# Mutating a helical minibinder against a bacterial NUDIX hydrolase

The target, a bacterial NUDIX hydrolase: MRGRVKRPVSDQPLPSTAKLVFRGKLFDVYQWAQGLFDGTTVVFEKLKRPDTVVIIPITTDGRVVLVQQRQPGKKAYIGVASGRLEEGETPQEAATREVIEETGYKPSKLSLWDSFQPVSKIEYAVFIFIAKNCRKISSPKPEAGEQIKIKLVSIEQFLGLVYRGFVSDELRLKLIEETVSLIPCRRKVLLLKKKFLN

The starting binder, 79 residues long: RRRRRDDDDDDEEDEDFERKLELIDQIIEIQIEIQEVKYKIRKLSDSNSRSSRKAIKRLIKKLKSLKRERKELLKKLDQ

Folding the sequences together gives this model.
């Protein structure tokens, strides 16, 4: 159980009868015949894509590692390390790889914060990790056509950026859910800091 | 020339990011003040004395002012 991450179940799982009808660059399309409550049968359809990791890297001195990315012809954006699982990777392996590749920081411990499937019509899971006691071991390794700059911020600054929608929609939704607030109270900030640091 | 153009974009983005962080820090400070005022109001509400009601009225006015200031900072942050 420890060290293994259970994959979350979809609200609408692909049935065993589903057939791949189109293989796309990112999305595969599945279809199946579905019996309805009125006794009729129709074709249901669902997309499938690789699972994703989203990682909040915390340095040994308690700061959050953010990534500022730029592509030619686009505005730079601020985010956290994230990426798709590769063939045969566990979520933990993907999380460690992505943090190192995108930030140059190596975690000493990964803690799963949440996992879920965000869209019932798209078969993929998101795993949110807190990467603890991260130490810089290399420079970031941007993909071709990217520029990467590392920004270190306090946990409070990070929470502010996330709540205002500057970092990640997935993390914003998670934080709103955890705090039932668009601006968390001091007590909830302290509880989140305890989770990030410990 | 191309390098110079890239450097200009980096400087502007760095300045914008630092502006956001400064605004966030100010919003955090106001949120602390708001929580302190709310706590004082709750503590005084256990008493029904004339001085407690007068103090609560002043604190509610301060709370409204702080919430207005926070709203203005949030607007600046979104720009």
């Amino acid at each position: 159980m420890r060290g293994r991450v259970k994959r979350p179940v979809s609200d609408q799982p692909l049935p065993s009868t589903a057939k791949l009808v189109f293989r796309g660059k990112l999305f595969d399309v599945y279809q199946w015949a579905q019996g309805l409550f009125d006794g009729t049968t129709v074709v249901f359809e669902k997309l499938k894509r690789p699972d994703t990791v989203v990682i909040i890297p915390i340095t040994t001195d308690g700061r959050v590692v953010l990534v500022q990315q730029r592509q030619p012809g686009k505005k730079a954006y601020i985010g956290v390390a994230s990426g798709r699982l590769e063939e045969g990777e566990t979520p933990q392996e993907a999380a460690t790889r992505e943090v190192i590749e995108e930030t140059g920081y190596k975690p000493s411990k990964l803690s799963l914060w949440d996992s879920f499937q965000p869209v019932s019509k798209i078969e993929y899971a998101v795993f949110i990790f807190i990467a603890k006691n991260c130490r810089k071991i290399s420079s970031p390794k941007p993909e071709a056509g990217e520029q990467i700059k590392i920004k270190l911020v306090s946990i409070e600054q990070f929470l502010g950026l996330v709540y205002r929608g500057f970092v990640s929609d997935e993390l914003r939704l998670k934080l709103i859910e955890e705090t039932v607030s668009l601006i968390p109270c001091r007590r909830k900030v302290l509880l989140l800091k305890k989770k990030f640091l410990n | 020339r191309r390098r110079r153009r890239d450097d200009d974009d980096d400087d502007e983005e760095d300045e914008d990011f630092e502006r956001k962080l400064e605004l966030i820090d100010q919003i955090i400070e106001i949120q602390i003040e708001i929580q302190e005022v709310k706590y004082k109001i709750r503590k005084l509400s256990d008493s029904n004395s004339r001085s407690s009601r007068k103090a609560i009225k002043r604190l509610i006015k301060k709370l409204k002012s702080l919430k207005r200031e926070r709203k203005e900072l949030l607007k600046k942050l979104d720009q």

The site on the target has a largely nonpolar middle, formed by I78, V153, G160, L161 and F166, with E156 and Q157 alongside. Basic R70, K149 and K151 lie at one end, and a loop running from L182 to C185 lies at the other, followed by R186. The binder lays its first helix along this surface, while its second helix reaches target R164 and F166.

All structures and binding effects described here come from computation, not measurement. Each variant is built on, and compared with, the best design so far, called the parent.

## I27W

Binder I27, in the first helix, has no stable contact with the target. Replacing it with tryptophan is predicted to enhance binding.

W27 rests against target G160, Y163 and R164. Glycine has no side chain, so it probably leaves room for a broad ring that reaches farther than isoleucine. I27W is carried forward.

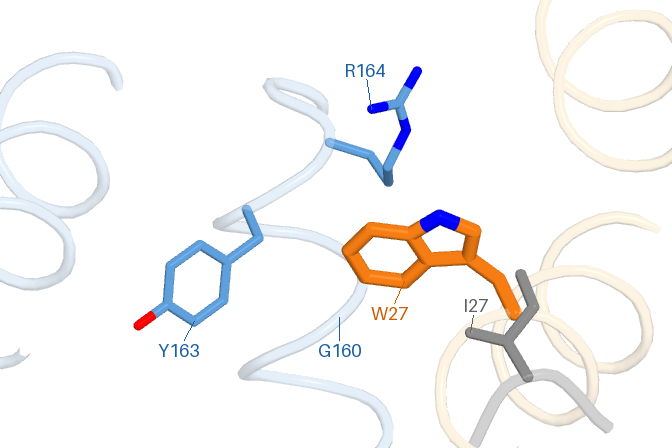
I27W beside target G160, Y163 and R164, with the old side chain gray, the new one orange and target residues blue. The close-ups each come from a single predicted structure, whose polar contacts are dashed; the text follows the consensus of the predictions, so the two can differ.

## D10Y, E13D and I24R

Binder D10 forms salt bridges with target R70 and K149, E13 pairs with the same arginine, and I24 sits among target Q157, G160, L161, R164 and F166. The model reports severely impaired binding for this variant.

No reliable bound arrangement emerges, so new contacts cannot be read. I24R plausibly forces a charge into a mostly nonpolar spot beside another arginine, while D10Y removes a complementary charge. The parent stays.

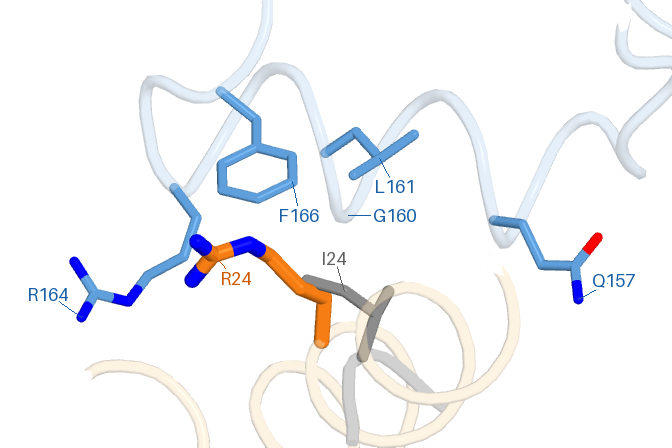
I24R with target Q157, G160, L161, R164 and F166.

## L21V, I24V and E36K

Binder L21 touches target V153, Q157 and L161, I24 covers the neighboring patch, and E36 pairs with target R186. After these mutations, predicted affinity is lower.

V21 reaches only target Q157, V24 keeps only target G160 and L161, and K36 has no lasting partner. Valine may be too short here, although the lost salt bridge could also matter. None is kept.

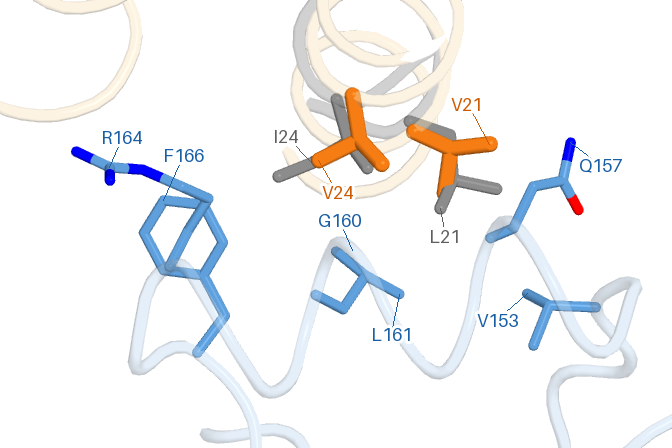
I24V and L21V with target V153, Q157, G160 and L161.

## E13Q, L21F and I32S

Binder E13 pairs with target R70, L21 lies against the nonpolar middle, and I32 leans on target R186. Relative to the parent, this variant is predicted to reduce binding sharply.

The complex cannot be modelled with confidence. Crowding by the new ring, loss of an acid and loss of packing at position 32 are all possible causes. The set is discarded.

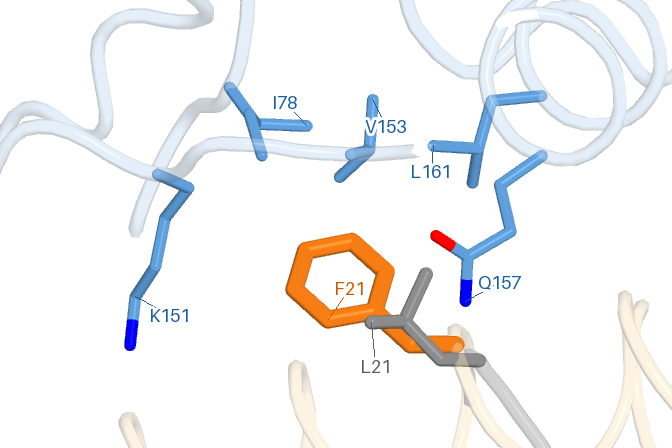
L21F with target I78, K151, V153, Q157 and L161.

## D9E, E33D and L74E

Here the mutations fall on binder D9, which pairs with target R70, on E33, which has no steady partner, and on second-helix L74, which touches target R164. Modelled binding is enhanced.

E9 keeps its salt bridge and D33 stays free. E74 still lies along target R164 and adds a salt bridge to it, a likely but unisolated source of the gain. All three enter the parent.

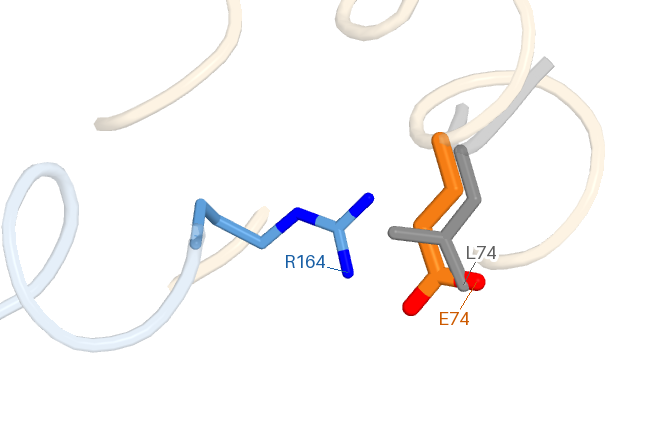
L74E with target R164.

## L77Q

Binder L77, in the second helix, contacts target R164 and F166. For L77Q, the model returns essentially unaltered binding.

Q77 keeps both contacts and hydrogen-bonds to target R164, but the salt bridges from binder E36 and E74 disappear. These changes may cancel out. The parent retains leucine.

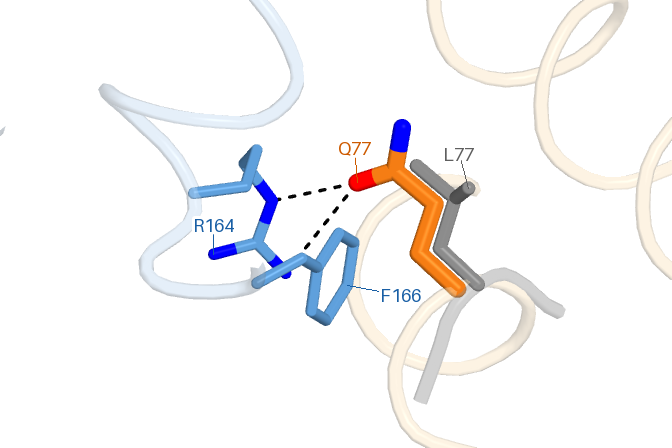
L77Q with target R164 and F166.

## D6A, I28F and I32L

Binder D6 makes no persistent contact, I28 touches target G160, and I32 meets target R186. With these mutations, computed affinity is higher.

F28 spreads across target E156, L159, G160 and V189, and L32 reaches target C185 as well as R186. A6 stays free, while binder D33 gains a salt bridge to target R186. Fuller nonpolar packing probably helps, though the credit cannot be divided. All three are kept.

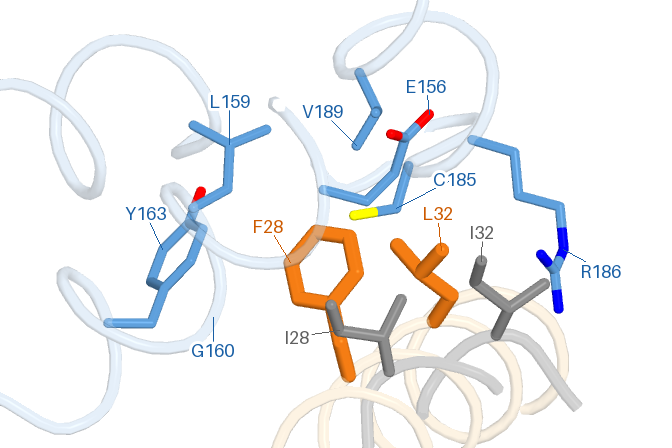
I28F and I32L with target E156, L159, G160, C185, R186 and V189.

## F17M, L32A and Y39L

Binder F17 covers strand residues I78, K151 and V153 of the target, L32 meets target C185 and R186, and Y39 touches target I183. The predicted effect of this variant is a large drop in binding.

M17 loses target V153, A32 only grazes target R186, and L39 has no stable contact. Thinning the packing at several places along the helix probably explains the drop. The parent is unchanged.

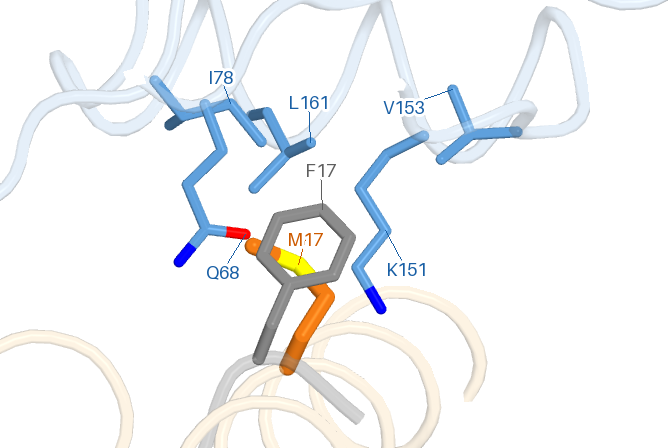
F17M with target Q68, I78, K151, V153 and L161.

## E13D, D25K and F28V

Binder E13 pairs with target R70, D25 hydrogen-bonds to target Q157, and F28 fills the patch around target L159. Predicted binding is greatly diminished by these mutations.

D13 preserves the salt bridge. K25 still touches target Q157 but without the hydrogen bond, and V28 scarcely reaches target E156 and G160. The missing ring and hydrogen bond are the likelier causes. The variant is set aside.

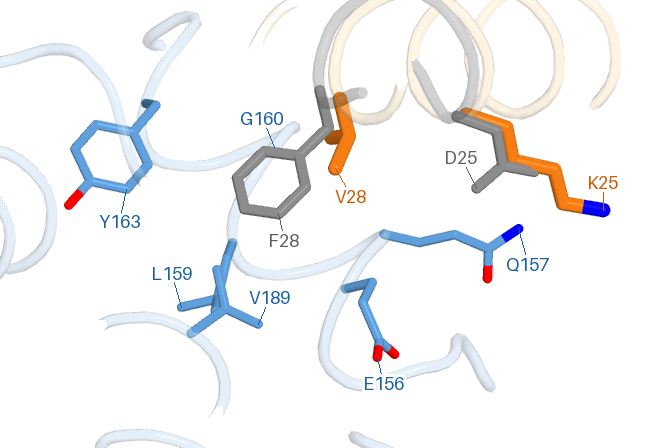
F28V and D25K with target E156, Q157, L159, G160 and V189.

## Q31S

Binder Q31 has no consistent target contact in the parent. The model output for Q31S is improved binding.

S31 nestles against target I183 and P184. Binder W27 now reaches those residues too, and binder Q35 hydrogen-bonds to target S181. The smaller side chain seems to let the helix settle closer to the loop. Q31S is carried forward.

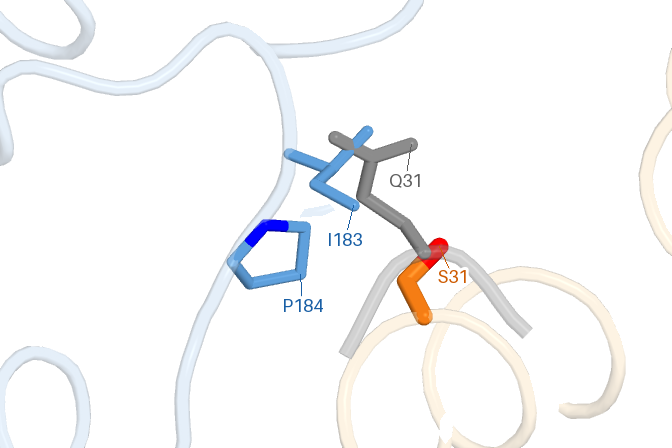
Q31S with target I183 and P184.

## A6N, D10E and W27Y

Binder A6 brushes target R70, D10 pairs with target R70 and K149, and W27 spans target G160, Y163, R164, I183 and P184. After these mutations, expected affinity is lower.

Y27 holds only target R164, E10 hardly meets target K149, and N6 has no regular partner. New packing by binder L21 and Y39 apparently fails to offset the smaller ring and lost salt bridges. The parent stays.

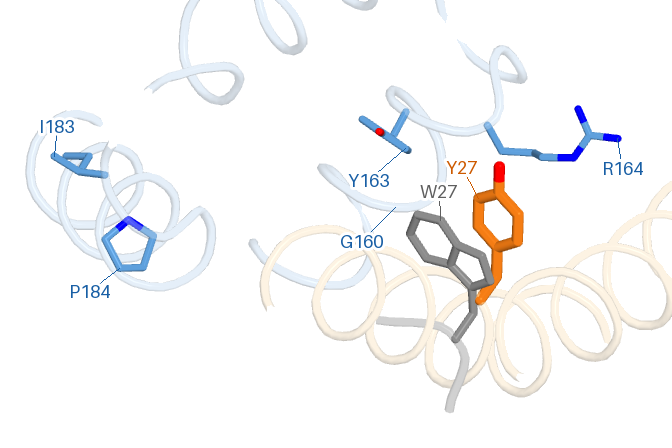
W27Y with target G160, Y163, R164, I183 and P184.

## L77Q in the S31 parent

Binder L77 still lies against target R164 and F166. In this newer parent, L77Q does essentially nothing to predicted binding.

Q77 again adds a hydrogen bond to target R164, while binder E74 trades its salt bridge with that arginine for a backbone hydrogen bond. The two binder residues may be competing for one partner. Leucine remains.

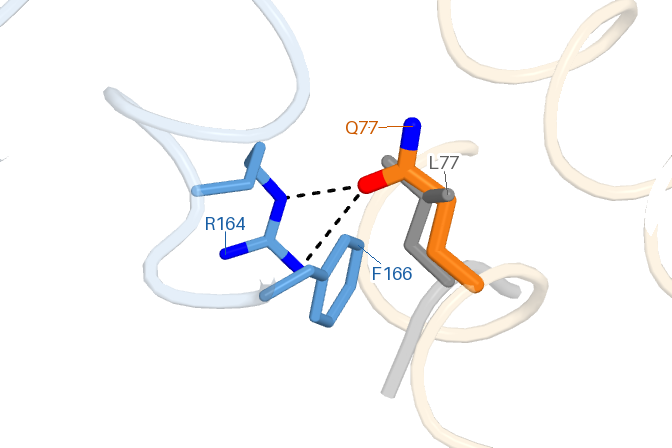
L77Q beside target R164 and F166.

## L32R

Binder L32 sits against target P184, C185 and R186. When arginine is examined here, computed binding is greatly diminished.

R32 forms a salt bridge with target E156 but gives up leucine's contacts, and binder W27 and S31 both lose target P184. Repulsion from target R186 may turn the arginine away, and the new ion pair seems a poor exchange for loop packing. L32R is dropped.

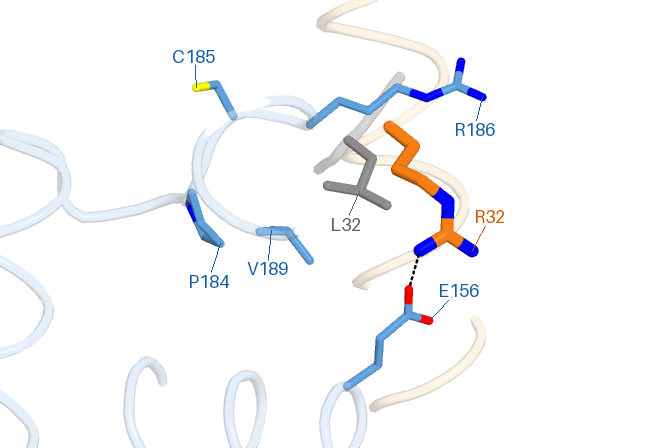
L32R with target E156, P184, C185, R186 and V189.

## E13D, K20L and Q35S

Binder E13 pairs with target R70, and K20 lies on target L161 and F166. Binder Q35 hydrogen-bonds to target S181 and touches target I183 and C185. The model gives improved binding for this variant.

D13 keeps the salt bridge, and L20 meets the same nonpolar residues as lysine did, without the charge. S35 hydrogen-bonds to the backbone of target P184 and stays against C185. Either of these last two changes could explain the gain. All three are kept, which suggests that E13D was not the main liability in earlier variants.

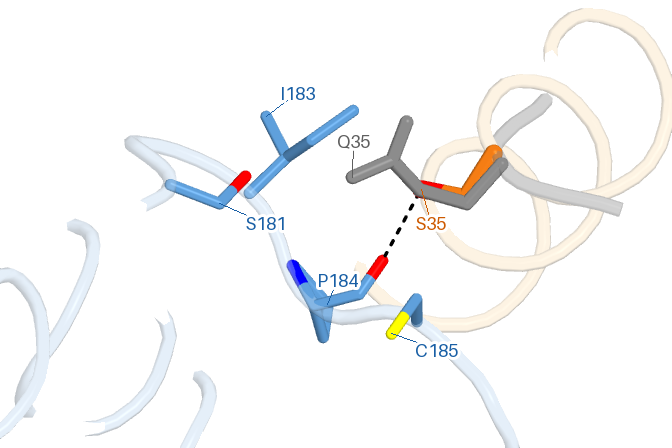
Q35S with target S181, I183, P184 and C185.

## F17L, F28Y and E29L

Binder F17 covers target I78, K151 and V153, F28 contacts target E156, L159, G160, P184 and V189, and E29 just skims target R186. After these mutations, predicted affinity is lower.

L17 loses target V153, Y28 retains only target E156 and P184, and L29 finds no steady partner. Leucine may be too small at position 17, and tyrosine's hydroxyl may fit poorly near target L159 and V189. The parent stays.

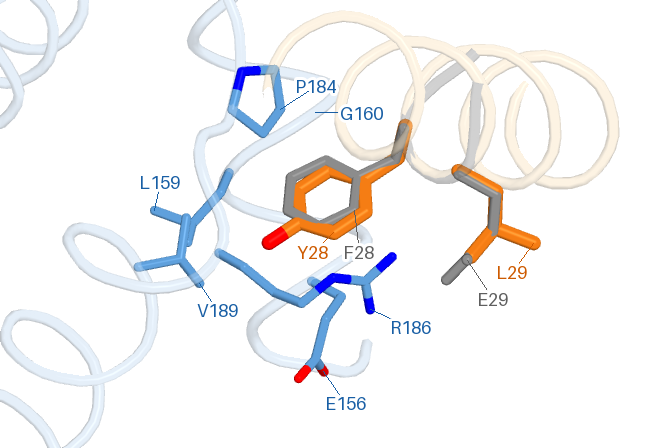
F28Y and E29L with target E156, L159, G160, P184, R186 and V189.

## The resulting design

The best design overall carries D6A, D9E, E13D, K20L, I27W, I28F, Q31S, I32L, E33D, Q35S and L74E. It is predicted to bind far better than the starting binder, and its interface is modelled with confidence.

Its sequence: RRRRRADDEDDEDDEDFERLLELIDQWFEISLDISEVKYKIRKLSDSNSRSSRKAIKRLIKKLKSLKRERKELEKKLDQ

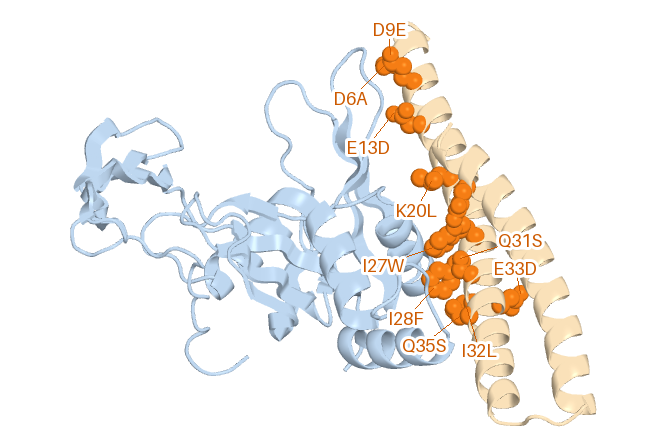
The whole final complex, with the target pale blue, the binder pale orange and side chains that differ from the start as orange spheres.

## What this target wants from a binder

The predictions favor a continuous nonpolar stripe along the binder's first helix. F17 covers the target's strands, and L20, L21 and I24 cover the middle of the site. The large rings of W27 and F28 reach from the target's helix to its loop, which L32 also contacts. Next to that loop, small side chains are favored: serine at position 31 and perhaps at 35. Among the gains, only I27W and Q31S are tested alone.

Around the stripe, the favored design places acids opposite basic target residues: binder D10, D13 and D14 face the target's R70, K149 and K151 cluster, D33 faces target R186, and E74 and D78 face target R164. Binder D25 hydrogen-bonds to target Q157, and position 77 accepts leucine or glutamine.

The predictions disfavor arginine at binder position 32. Judging from combined mutations, they also disfavor smaller side chains at 17, 21, 24, 27, 28 and 32, positive charge at 24 or 25, phenylalanine at 21 and tyrosine at 28.